Antibody mutations against a DprA winged helix domain

An arginine at the end of a target helix was the most distinctive residue of this site, held in the starting antibody Fv between an acidic side chain from each chain. The target was a DprA winged helix domain-containing protein from Nitrospirota. Every structure here was computed, and every verdict on binding came from a predicted score for the interface rather than a measurement.

Target sequence: MVPSPVSLESATLVRDLLSVRRSVTLEQLVALLPELTWNQVFTTVDELSRRGEILLFRRGFTYEVEWSAARPKTFFCVG

Starting Fv: VH: EVKLLESGPGLVAPSESLSITCTISGFSQTSNAVSWIRQPPGKGLEWLGVIYGKGSQEFNSLFKSRLSITRDNSKSQVFLEMDSLQTDDTAMYYCAKSDIGIDMAYWGQGTSVTVSS VL: EIVMTQSPKFMSTSIGDRVNITCKATQNVGNNVTWYQQKPGQSPQALIFLANRRKTGVPARFTGSGSGTDFTLTINNVKSEDLADYFCLQTSQSPDTFGSGTKLEIK

Modelled complex:
């Protein structure tokens, strides 16, 4: 199942921000995306992290979101 | 190929407002963020702000009180407006578009703005 | 605001030389540094992004190095077309800030 239209739009917004800021805190991301709720931002970041597009780090009481310089492998063929 | 073209007024009187249009052509699937930068004569580059694809923005705090950046995605245009111009706002004004991992990857040719009585 | 201190301000060099241009950040910027070339009468063009990655089409004689606070652009085997101003940019924290620039002249 592909993500909902809101989820796809949210992913595009996060990618836009990371094209300008390679690394941001979750608080900065939420502040820069006022059209999204905190839950939408977190869900989007979590999904992009599972895909390997970004890295999510816990730093004390906050999270850092970082664009992944190591691209996901392009082959996923396993028998 | 992505291309950007700035169009502005050329000459502006002190205390008046500046309006510049950045027209973007070509296709990019990786980022829609557009930045504004200026370069005073014989000086370095000064970042003014950025607008993201859906309209959220970041501004240089030095200019935030008199600066507005907006966009019209149906026309592929981004707009810079600056109020209360002074002679030290004389500069070449550029728009620039980011790409994944490359900040301000594509620049327009710039438009010259002179603030003079 | 993060200040990018760029040196030297001016450099005069000969074709075939190796040139190093440095930027030092007042705070850790990770690898969030882009190097630009601005030839006379032209707008800036990106050369190096993420501190050490060459943009497609940029000659291999341009290399970037460094992380954290100290960054270097190296031009090996300088050519006449390398006459330009060079700028670093940090994008780790808003506002984005450029180095003051280095004017490279060819003897």
């Amino acid at each position: 199942m592909v993500p909902s239209p809101v989820s796809l739009e949210s992913a595009t917004l996060v990618r836009d921000l990371l094209s300008v800021r390679r690394s941001v805190t979750l608080e900065q991301l939420v502040a820069l995306l006022p059209e999204l709720t905190w839950n939408q931002v977190f869900t989007t970041v979590d999904e992009l992290s599972r895909r390997g597009e970004i890295l999510l780090f816990r730093r004390g009481f906050t999270y850092e979101v970082e664009w992944s310089a190591a691209r996901p492998k392009t082959f996923f063929c396993v028998g | 190929e992505v291309k950007l073209l700035e169009s502005g007024p050329g000459l502006v009187a002190p205390s008046e407002s500046l309006s510049i249009t950045c027209t973007i052509s070509g296709f990019s699937q990786t980022s829609n963020a557009v930045s504004w930068i200026r370069q005073p004569p014989g000086k370095g580059l000064e970042w003014l702000g950025v607008i993201y694809g859906k309209g959220s923005q970041e501004f240089n705090s030095l200019f935030k009180s008199r600066l507005s950046i907006t966009r019209d995605n149906s026309k592929s245009q981004v707009f810079l407006e600056m109020d209360s111009l002074q002679t030290d706002d004389t500069a070449m004004y550029y728009c620039a578009k980011s790409d994944i991992g490359i900040d301000m990857a594509y620049w327009g040719q710039g438009t010259s703005v002179t603030v003079s009585s | 605001e993060i200040v990018m201190t760029q040196s030297p301000k001016f450099m005069s060099t000969s074709i075939g030389d190796r040139v190093n241009i440095t930027c030092k950040a007042t705070q850790n910027v990770g690898n969030n540094v882009t190097w630009y070339q601005q030839k006379p009468g032209q707008s800036p063009q990106a050369l190096i992004f993420l501190a050490n990655r060459r943009k497609t089409g940029v000659p291999a004689r341009f290399t970037g190095s460094g992380s954290g606070t100290d960054f270097t652009l190296t031009i090996n085997n300088v050519k006449s077309e390398d006459l330009a101003d060079y700028f670093c940019l940090q994008t780790s924290q808003s506002p984005d800030t450029f180095g003051s620039g280095t004017k490279l002249e060819i003897k």

Numbering runs sequentially along each chain, without an antibody scheme. Antibody residues are marked heavy-chain or light-chain, and unmarked residues belong to the target.

That arginine, Arg21, formed salt bridges with heavy-chain Glu58 and light-chain Asp96. Heavy-chain Tyr52 lay along the same helix against Asp16, Leu17 and Val20, while light-chain CDR-L1 and CDR-L2 met the neighboring loop residue Arg22. Each design was built on and compared with the template, the best sequence so far, initially the starting Fv.

The first design combined heavy-chain p.Glu58Trp and p.Ile102Pro, and predicted binding was weaker. In CDR-H2, heavy-chain Glu58 had paired with Arg21 and rested against Leu32, whereas heavy-chain Ile102 in CDR-H3 only grazed Ser19. The variant could not be placed reliably on the target. Tryptophan cannot supply the lost charge, but proline may also have distorted its loop.

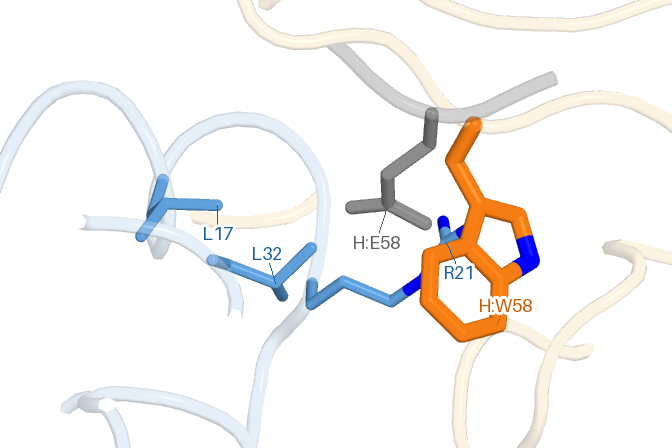
Heavy-chain p.Glu58Trp beside Leu17, Arg21 and Leu32, with the old side chain gray, the new one orange and target residues blue. Each close-up shows one of several predicted models, with close polar atoms joined by dashes; the text goes by what most predictions agree on, which may be fewer bonds.

Heavy-chain p.Asp103Met with light-chain p.Leu50Phe left the ranking about level. The methionine packed against Val20, where the CDR-H3 aspartate had made only glancing contact. In CDR-L2, phenylalanine kept the leucine's contact with Arg22 but gave up Trp67. A small hydrophobic gain may have offset a small loss, and neither mutation was kept.

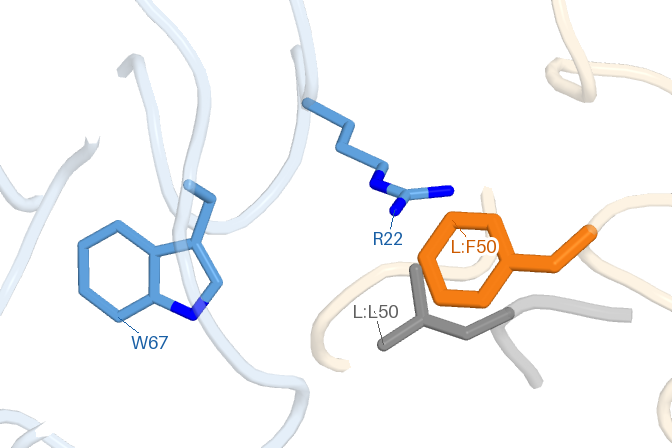
Light-chain p.Leu50Phe with Arg22 and Trp67.

Heavy-chain p.Ala33Ser and p.Tyr52Phe together gave a predicted loss. The CDR-H1 alanine had sat at the edge of contact with Asp16, Ser19 and Val20, and the tyrosine had covered the helix face. One hydroxyl was added and another removed, and the modelled pose became uncertain. The old contacts did not explain why such modest changes mattered.

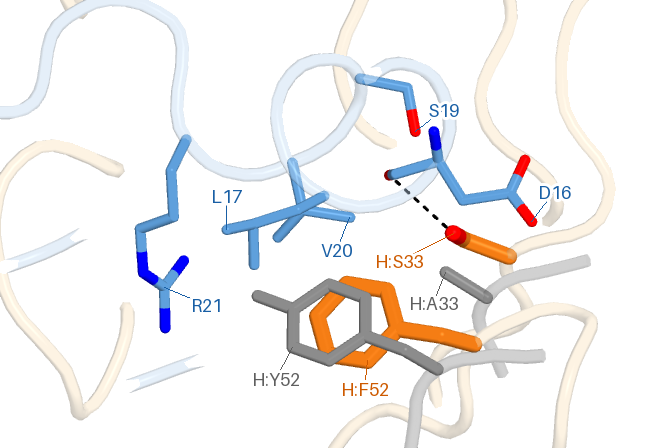
Heavy-chain p.Tyr52Phe and p.Ala33Ser near Asp16, Leu17, Ser19, Val20 and Arg21.

A design carrying heavy-chain p.Tyr52Leu and p.Gly53Leu ranked lower. It replaced the ring lying on Asp16, Leu17 and Val20, along with the glycine whose backbone hydrogen-bonded to Asp16. No dependable complex emerged. Leucine may have covered the helix less well than tyrosine, or crowded the turn where glycine had been.

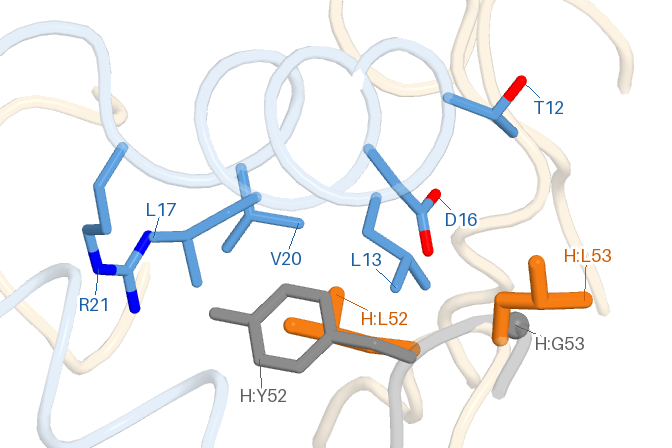
Heavy-chain p.Tyr52Leu and p.Gly53Leu facing Thr12, Leu13, Asp16, Leu17, Val20 and Arg21.

Light-chain p.Asn31Tyr, made alone, had little predicted effect. The CDR-L1 asparagine had hydrogen-bonded to Arg22, while the tyrosine found no lasting partner. Elsewhere, light-chain Arg53 gained a hydrogen bond to the Ala69 backbone. The asparagine's bond therefore seemed dispensable or readily compensated, and the template was unchanged.

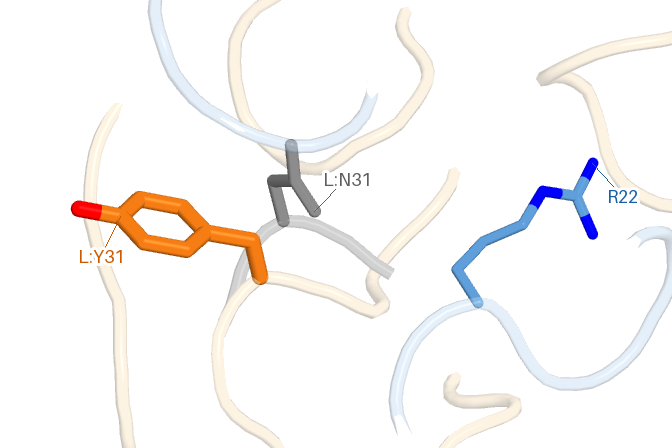
Light-chain p.Asn31Tyr next to Arg22.

With heavy-chain p.Ile100Val and light-chain p.Thr91Gly, the score was again about the same. Valine still reached Trp67 from CDR-H3, and glycine preserved the CDR-L3 backbone hydrogen bond to Arg21, which needs no side chain. Light-chain Thr34 gained a bond to Arg22 as heavy-chain Ser56 lost one to the Leu32 backbone. The smaller residues appeared tolerated but were not adopted.

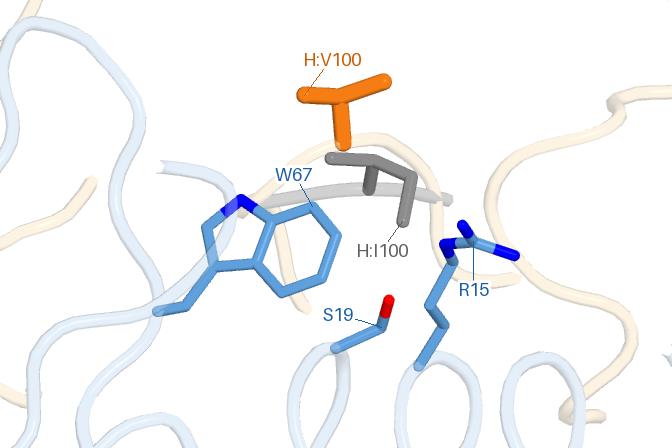
Heavy-chain p.Ile100Val with Arg15, Ser19 and Trp67.

Heavy-chain p.Glu58Met plus p.Gly101Tyr produced a large predicted loss. Methionine is similar to glutamate in length but cannot form its salt bridge with Arg21. Tyrosine put a large ring in CDR-H3, where glycine had just brushed Ser19. The model settled on no trustworthy arrangement, and lost charge, crowding or both could have been responsible.

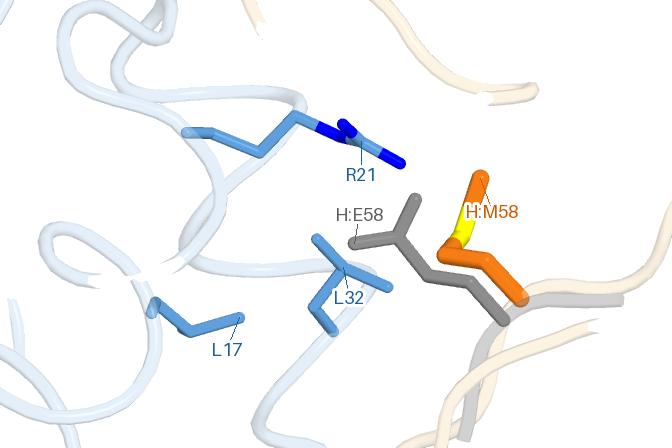
Heavy-chain p.Glu58Met laid onto the template's pose, with Leu17, Arg21 and Leu32.

The predicted effect of heavy-chain p.Asn32His and p.Ile102Leu was roughly neutral. Histidine kept the CDR-H1 hydrogen bond to Asp16, as expected for a bond made through the backbone, and leucine skimmed Ser19 just as isoleucine had. Light-chain Asn32 stopped packing on Arg22 at no evident net cost. The template stayed as it was.

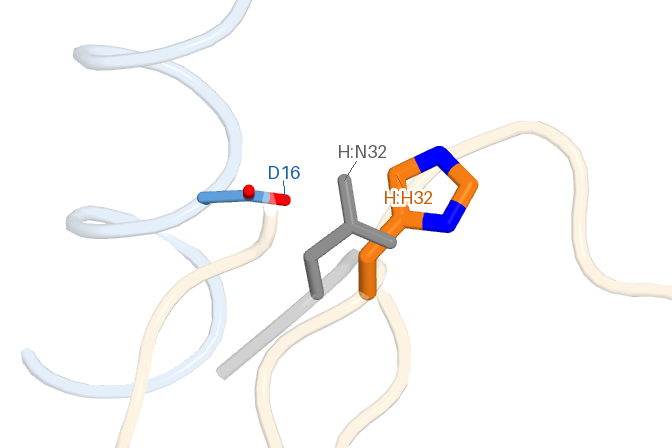
Heavy-chain p.Asn32His beside Asp16.

Pairing heavy-chain p.Ser31Gln with light-chain p.Ser94Arg gave a design inferior by the score. The heavy-chain serine had hydrogen-bonded to Ser19, and the light-chain serine had lain just within reach of Arg21. The new pose was too uncertain to read. Glutamine may have been too long for the old bond, and the added arginine could have repelled Arg21.

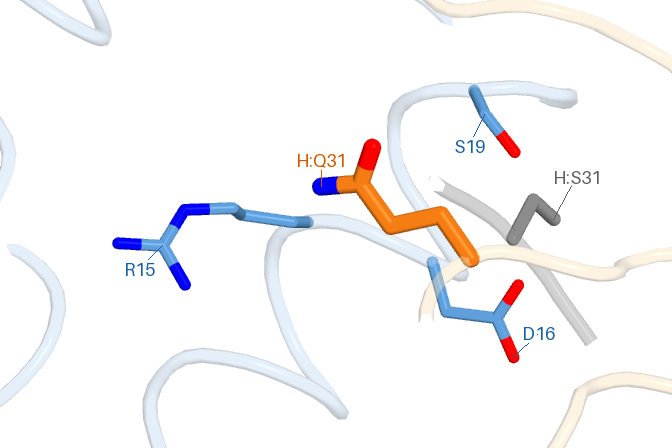
Heavy-chain p.Ser31Gln near Arg15, Asp16 and Ser19.

Heavy-chain p.Glu58Asp on its own weakened predicted binding. Aspartate retained the charge that had paired with Arg21, yet the complex could no longer be modelled with confidence. Being shorter by a methylene, it probably could not reach Arg21 and lie against Leu32 as glutamate had. This isolated mutation suggested that length mattered here, and that charge alone was not enough.

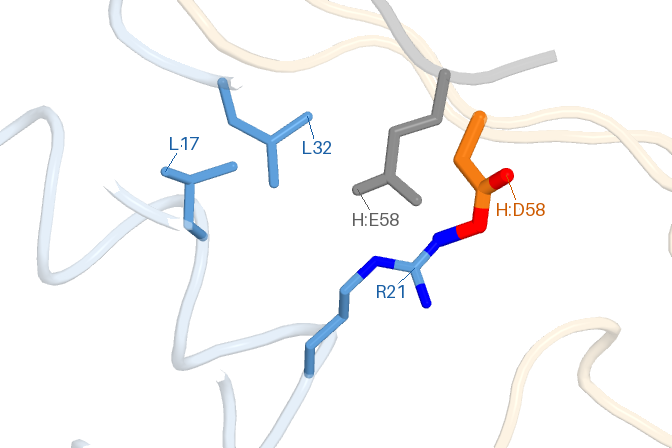
Heavy-chain p.Glu58Asp with Leu17, Arg21 and Leu32.

Light-chain p.Gly30Lys and p.Thr91Ala brought a predicted gain. Where the CDR-L1 glycine had lacked a steady contact, lysine reached the target's strands, hydrogen-bonding to Ser23 and forming a salt bridge with Glu64. Alanine kept the backbone bond to Arg21, and light-chain Asn32 gained a bond to the Arg21 backbone. The new charge pair was a plausible cause, although the mutations were never separated. Both entered the template.

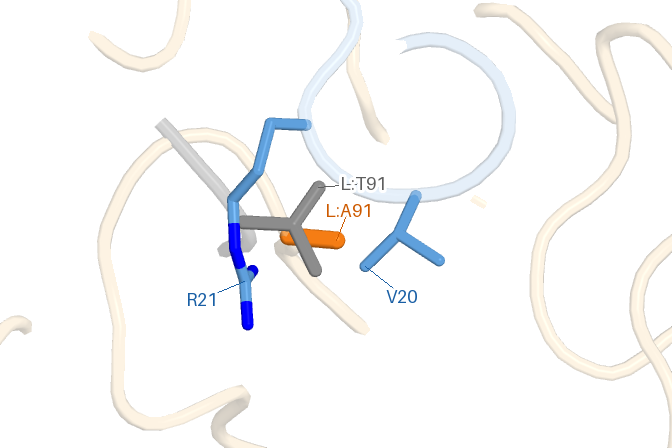
Light-chain p.Thr91Ala beside Val20 and Arg21.

On this template, heavy-chain p.Gly53Lys with light-chain p.Ala91Tyr ranked lower. Both positions retained their backbone hydrogen bonds, to Asp16 and Arg21 respectively, but light-chain Asn32 lost its recently acquired bond to the Arg21 backbone. The larger side chains added no clear contact, and their bulk may have nudged the neighboring loops out of position.

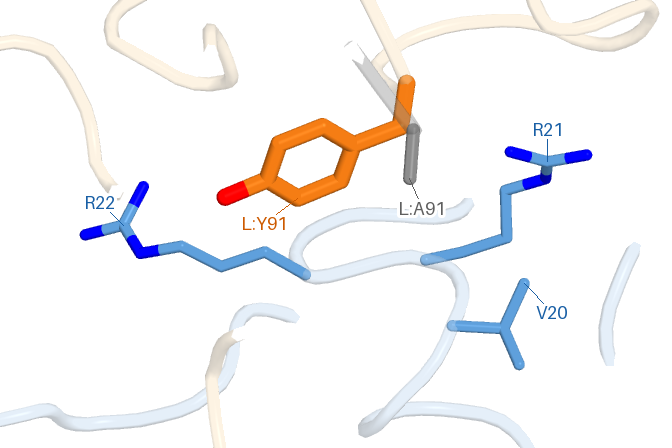
Light-chain p.Ala91Tyr with Val20, Arg21 and Arg22.

Predicted binding was far weaker after heavy-chain p.Val50Asp and p.Lys54Tyr. The CDR-H2 valine had lightly touched Val20 and Arg21, while the lysine had formed a salt bridge with Glu9 and leaned on Leu13. No convincing pose remained. Tyrosine removed a charge pair, and aspartate may have buried a charge at a hydrophobic position, so either could have contributed.

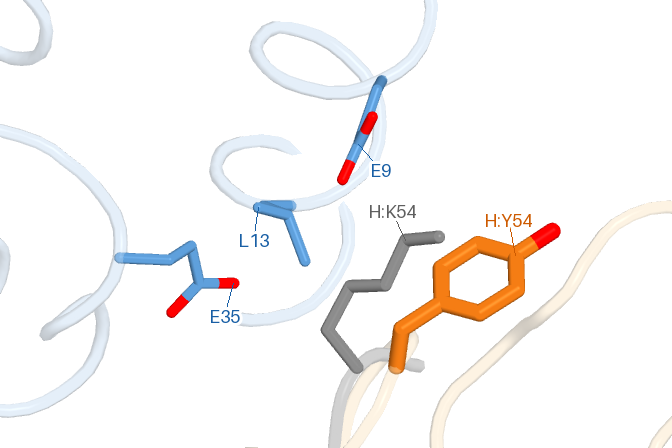
Heavy-chain p.Lys54Tyr placed on the template's pose, with Glu9, Leu13 and Glu35.

The single mutation light-chain p.Asp96Trp had a strongly negative predicted effect. This CDR-L3 aspartate had been the light-chain partner in the salt bridges around Arg21, and with tryptophan the Fv had no well-defined position on the target. Losing the charge and forcing a bulky ring in beside the arginine probably both hurt.

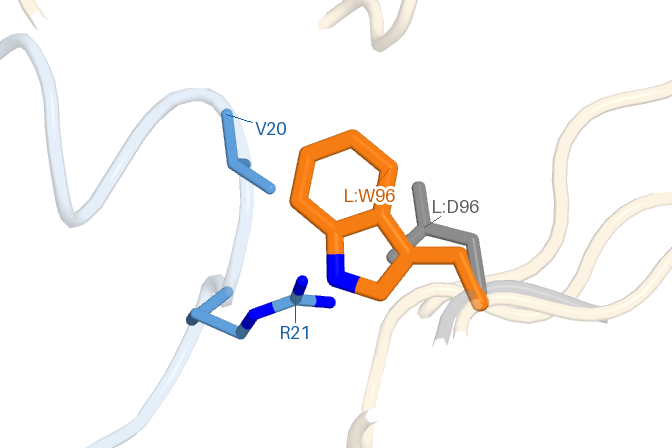
Light-chain p.Asp96Trp superposed on the template's pose, with Val20 and Arg21.

Heavy-chain p.Thr30Lys and p.Gly55Arg ranked far higher. Neither original residue had held a steady contact. The CDR-H1 lysine only grazed Asp16, but the CDR-H2 arginine lay against Pro34 and Glu35, hydrogen-bonding to the Pro34 backbone and, through its own backbone, to Glu35. Heavy-chain Lys54 and Ser56 also gained backbone bonds to Glu35, and that serine packed against Leu33. In exchange, heavy-chain Gly53 lost its bond to Asp16 and heavy-chain Lys54 left Leu13. CDR-H2 seemed to have shifted toward the acidic target loop. The contacts pointed to the arginine, though it was not tested alone, and both mutations were carried forward.

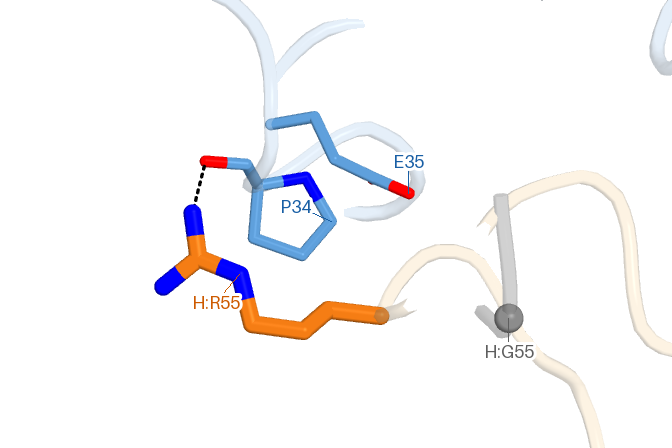
Heavy-chain p.Gly55Arg alongside Pro34 and Glu35.

Heavy-chain p.Glu58Tyr combined with light-chain p.Ala91Leu was inferior by the score. Tyrosine traded the Arg21 salt bridge for packing on Val20 and Arg21 and a hydrogen bond to the Val20 backbone. Leucine contacted Val20 and Arg22, but the backbone bond to Arg21 was gone. Heavy-chain Tyr52 moved from Asp16 and Val20 toward Leu32 and Leu33, heavy-chain Ser56 left Leu33, and light-chain Lys30 gained a salt bridge with Glu66. The new contacts apparently could not repay the weakened hold on Arg21 and its helix.

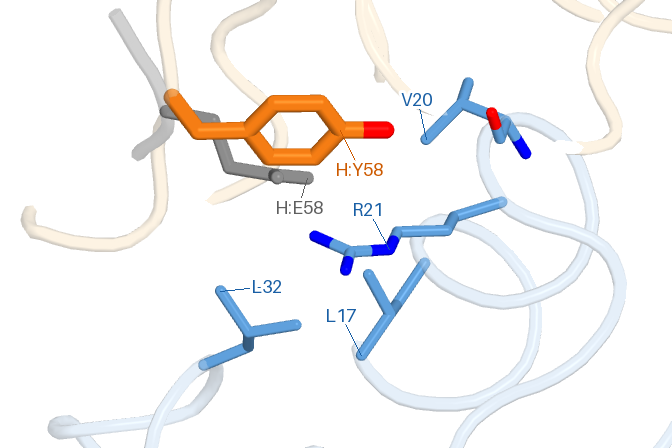
Heavy-chain p.Glu58Tyr among Leu17, Val20, Arg21 and Leu32.

Heavy-chain p.Ser98Leu alone strengthened predicted binding. In the template, this CDR-H3 serine had only skimmed Val20, whereas leucine packed against Asp16, Ser19 and Val20. The larger nonpolar side chain probably filled spare room over the helix. The gain could be assigned to this mutation, and it joined the template.

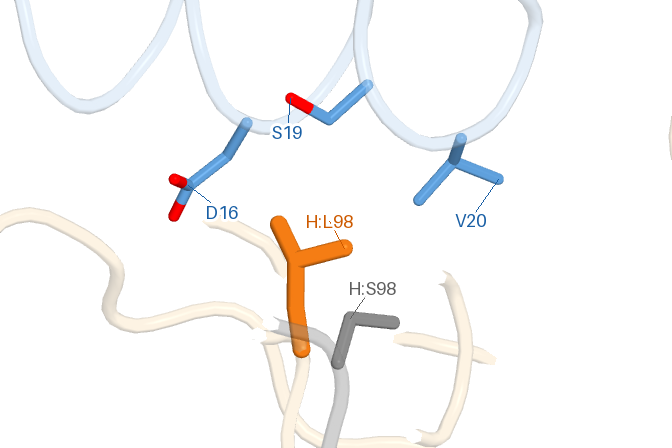
Heavy-chain p.Ser98Leu facing Asp16, Ser19 and Val20.

Light-chain p.Asn31Asp with p.Ser94Ala made no appreciable difference to the ranking. Neither asparagine nor aspartate had a steady partner, and alanine was as marginal to Arg21 as serine had been. The salt bridge from light-chain Lys30 to Glu64 disappeared without an evident penalty, which cautioned against crediting it too heavily. Neither mutation was retained.

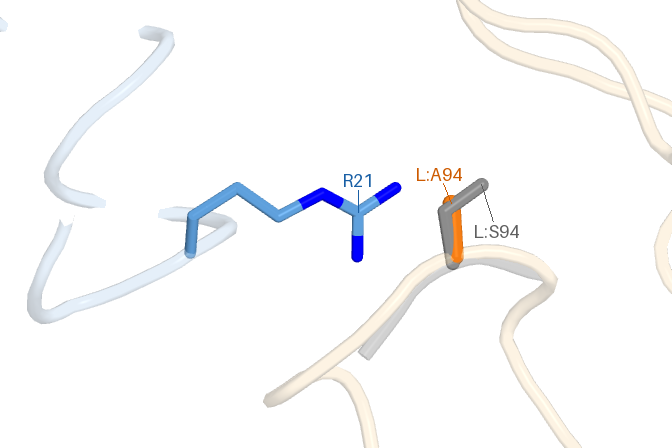
Light-chain p.Ser94Ala near Arg21.

The best design overall carried heavy-chain p.Thr30Lys, p.Gly55Arg and p.Ser98Leu with light-chain p.Gly30Lys and p.Thr91Ala. It ranked far higher than the starting Fv, and its interface was predicted with confidence.

Final Fv: VH: EVKLLESGPGLVAPSESLSITCTISGFSQKSNAVSWIRQPPGKGLEWLGVIYGKRSQEFNSLFKSRLSITRDNSKSQVFLEMDSLQTDDTAMYYCAKLDIGIDMAYWGQGTSVTVSS VL: EIVMTQSPKFMSTSIGDRVNITCKATQNVKNNVTWYQQKPGQSPQALIFLANRRKTGVPARFTGSGSGTDFTLTINNVKSEDLADYFCLQASQSPDTFGSGTKLEIK

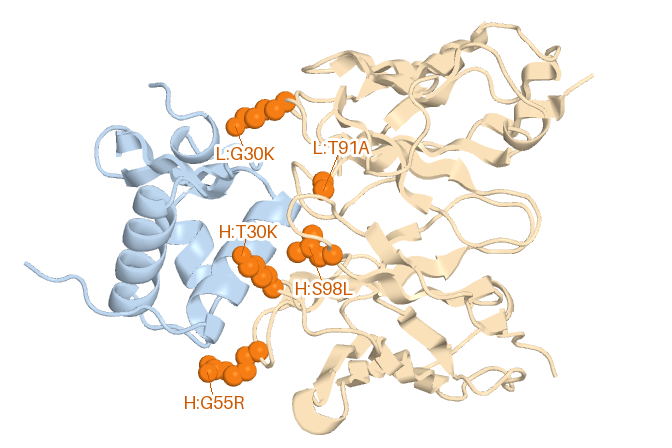
The whole final complex, with the target pale blue, the antibody pale orange and side chains differing from the start as orange spheres.

The predictions favored keeping Arg21 between heavy-chain Glu58 and light-chain Asp96, with the full length of glutamate on the heavy-chain side. Along the helix, they favored heavy-chain Tyr52 and Leu98 covering Val20 and its neighbors. The largest predicted gain came with heavy-chain Arg55 and Lys30, as CDR-H2 engaged the loop from Leu32 to Glu35. Light-chain Lys30 near Glu64 and a small residue at light-chain position 91 were favored as a pair, while light-chain Asn32 and Leu50 held Arg22 in the final model.

Light-chain position 31 and conservative changes at heavy-chain positions 100 and 102 offered latitude. The predictions argued most directly against shortening heavy-chain Glu58 or putting a bulky neutral residue in place of light-chain Asp96. Less certainly, because those mutations came in pairs, they discouraged replacing heavy-chain Tyr52, adding bulk at heavy-chain positions 53 and 101 or light-chain position 91, and placing an acid at heavy-chain position 50 or a positive charge beside Arg21.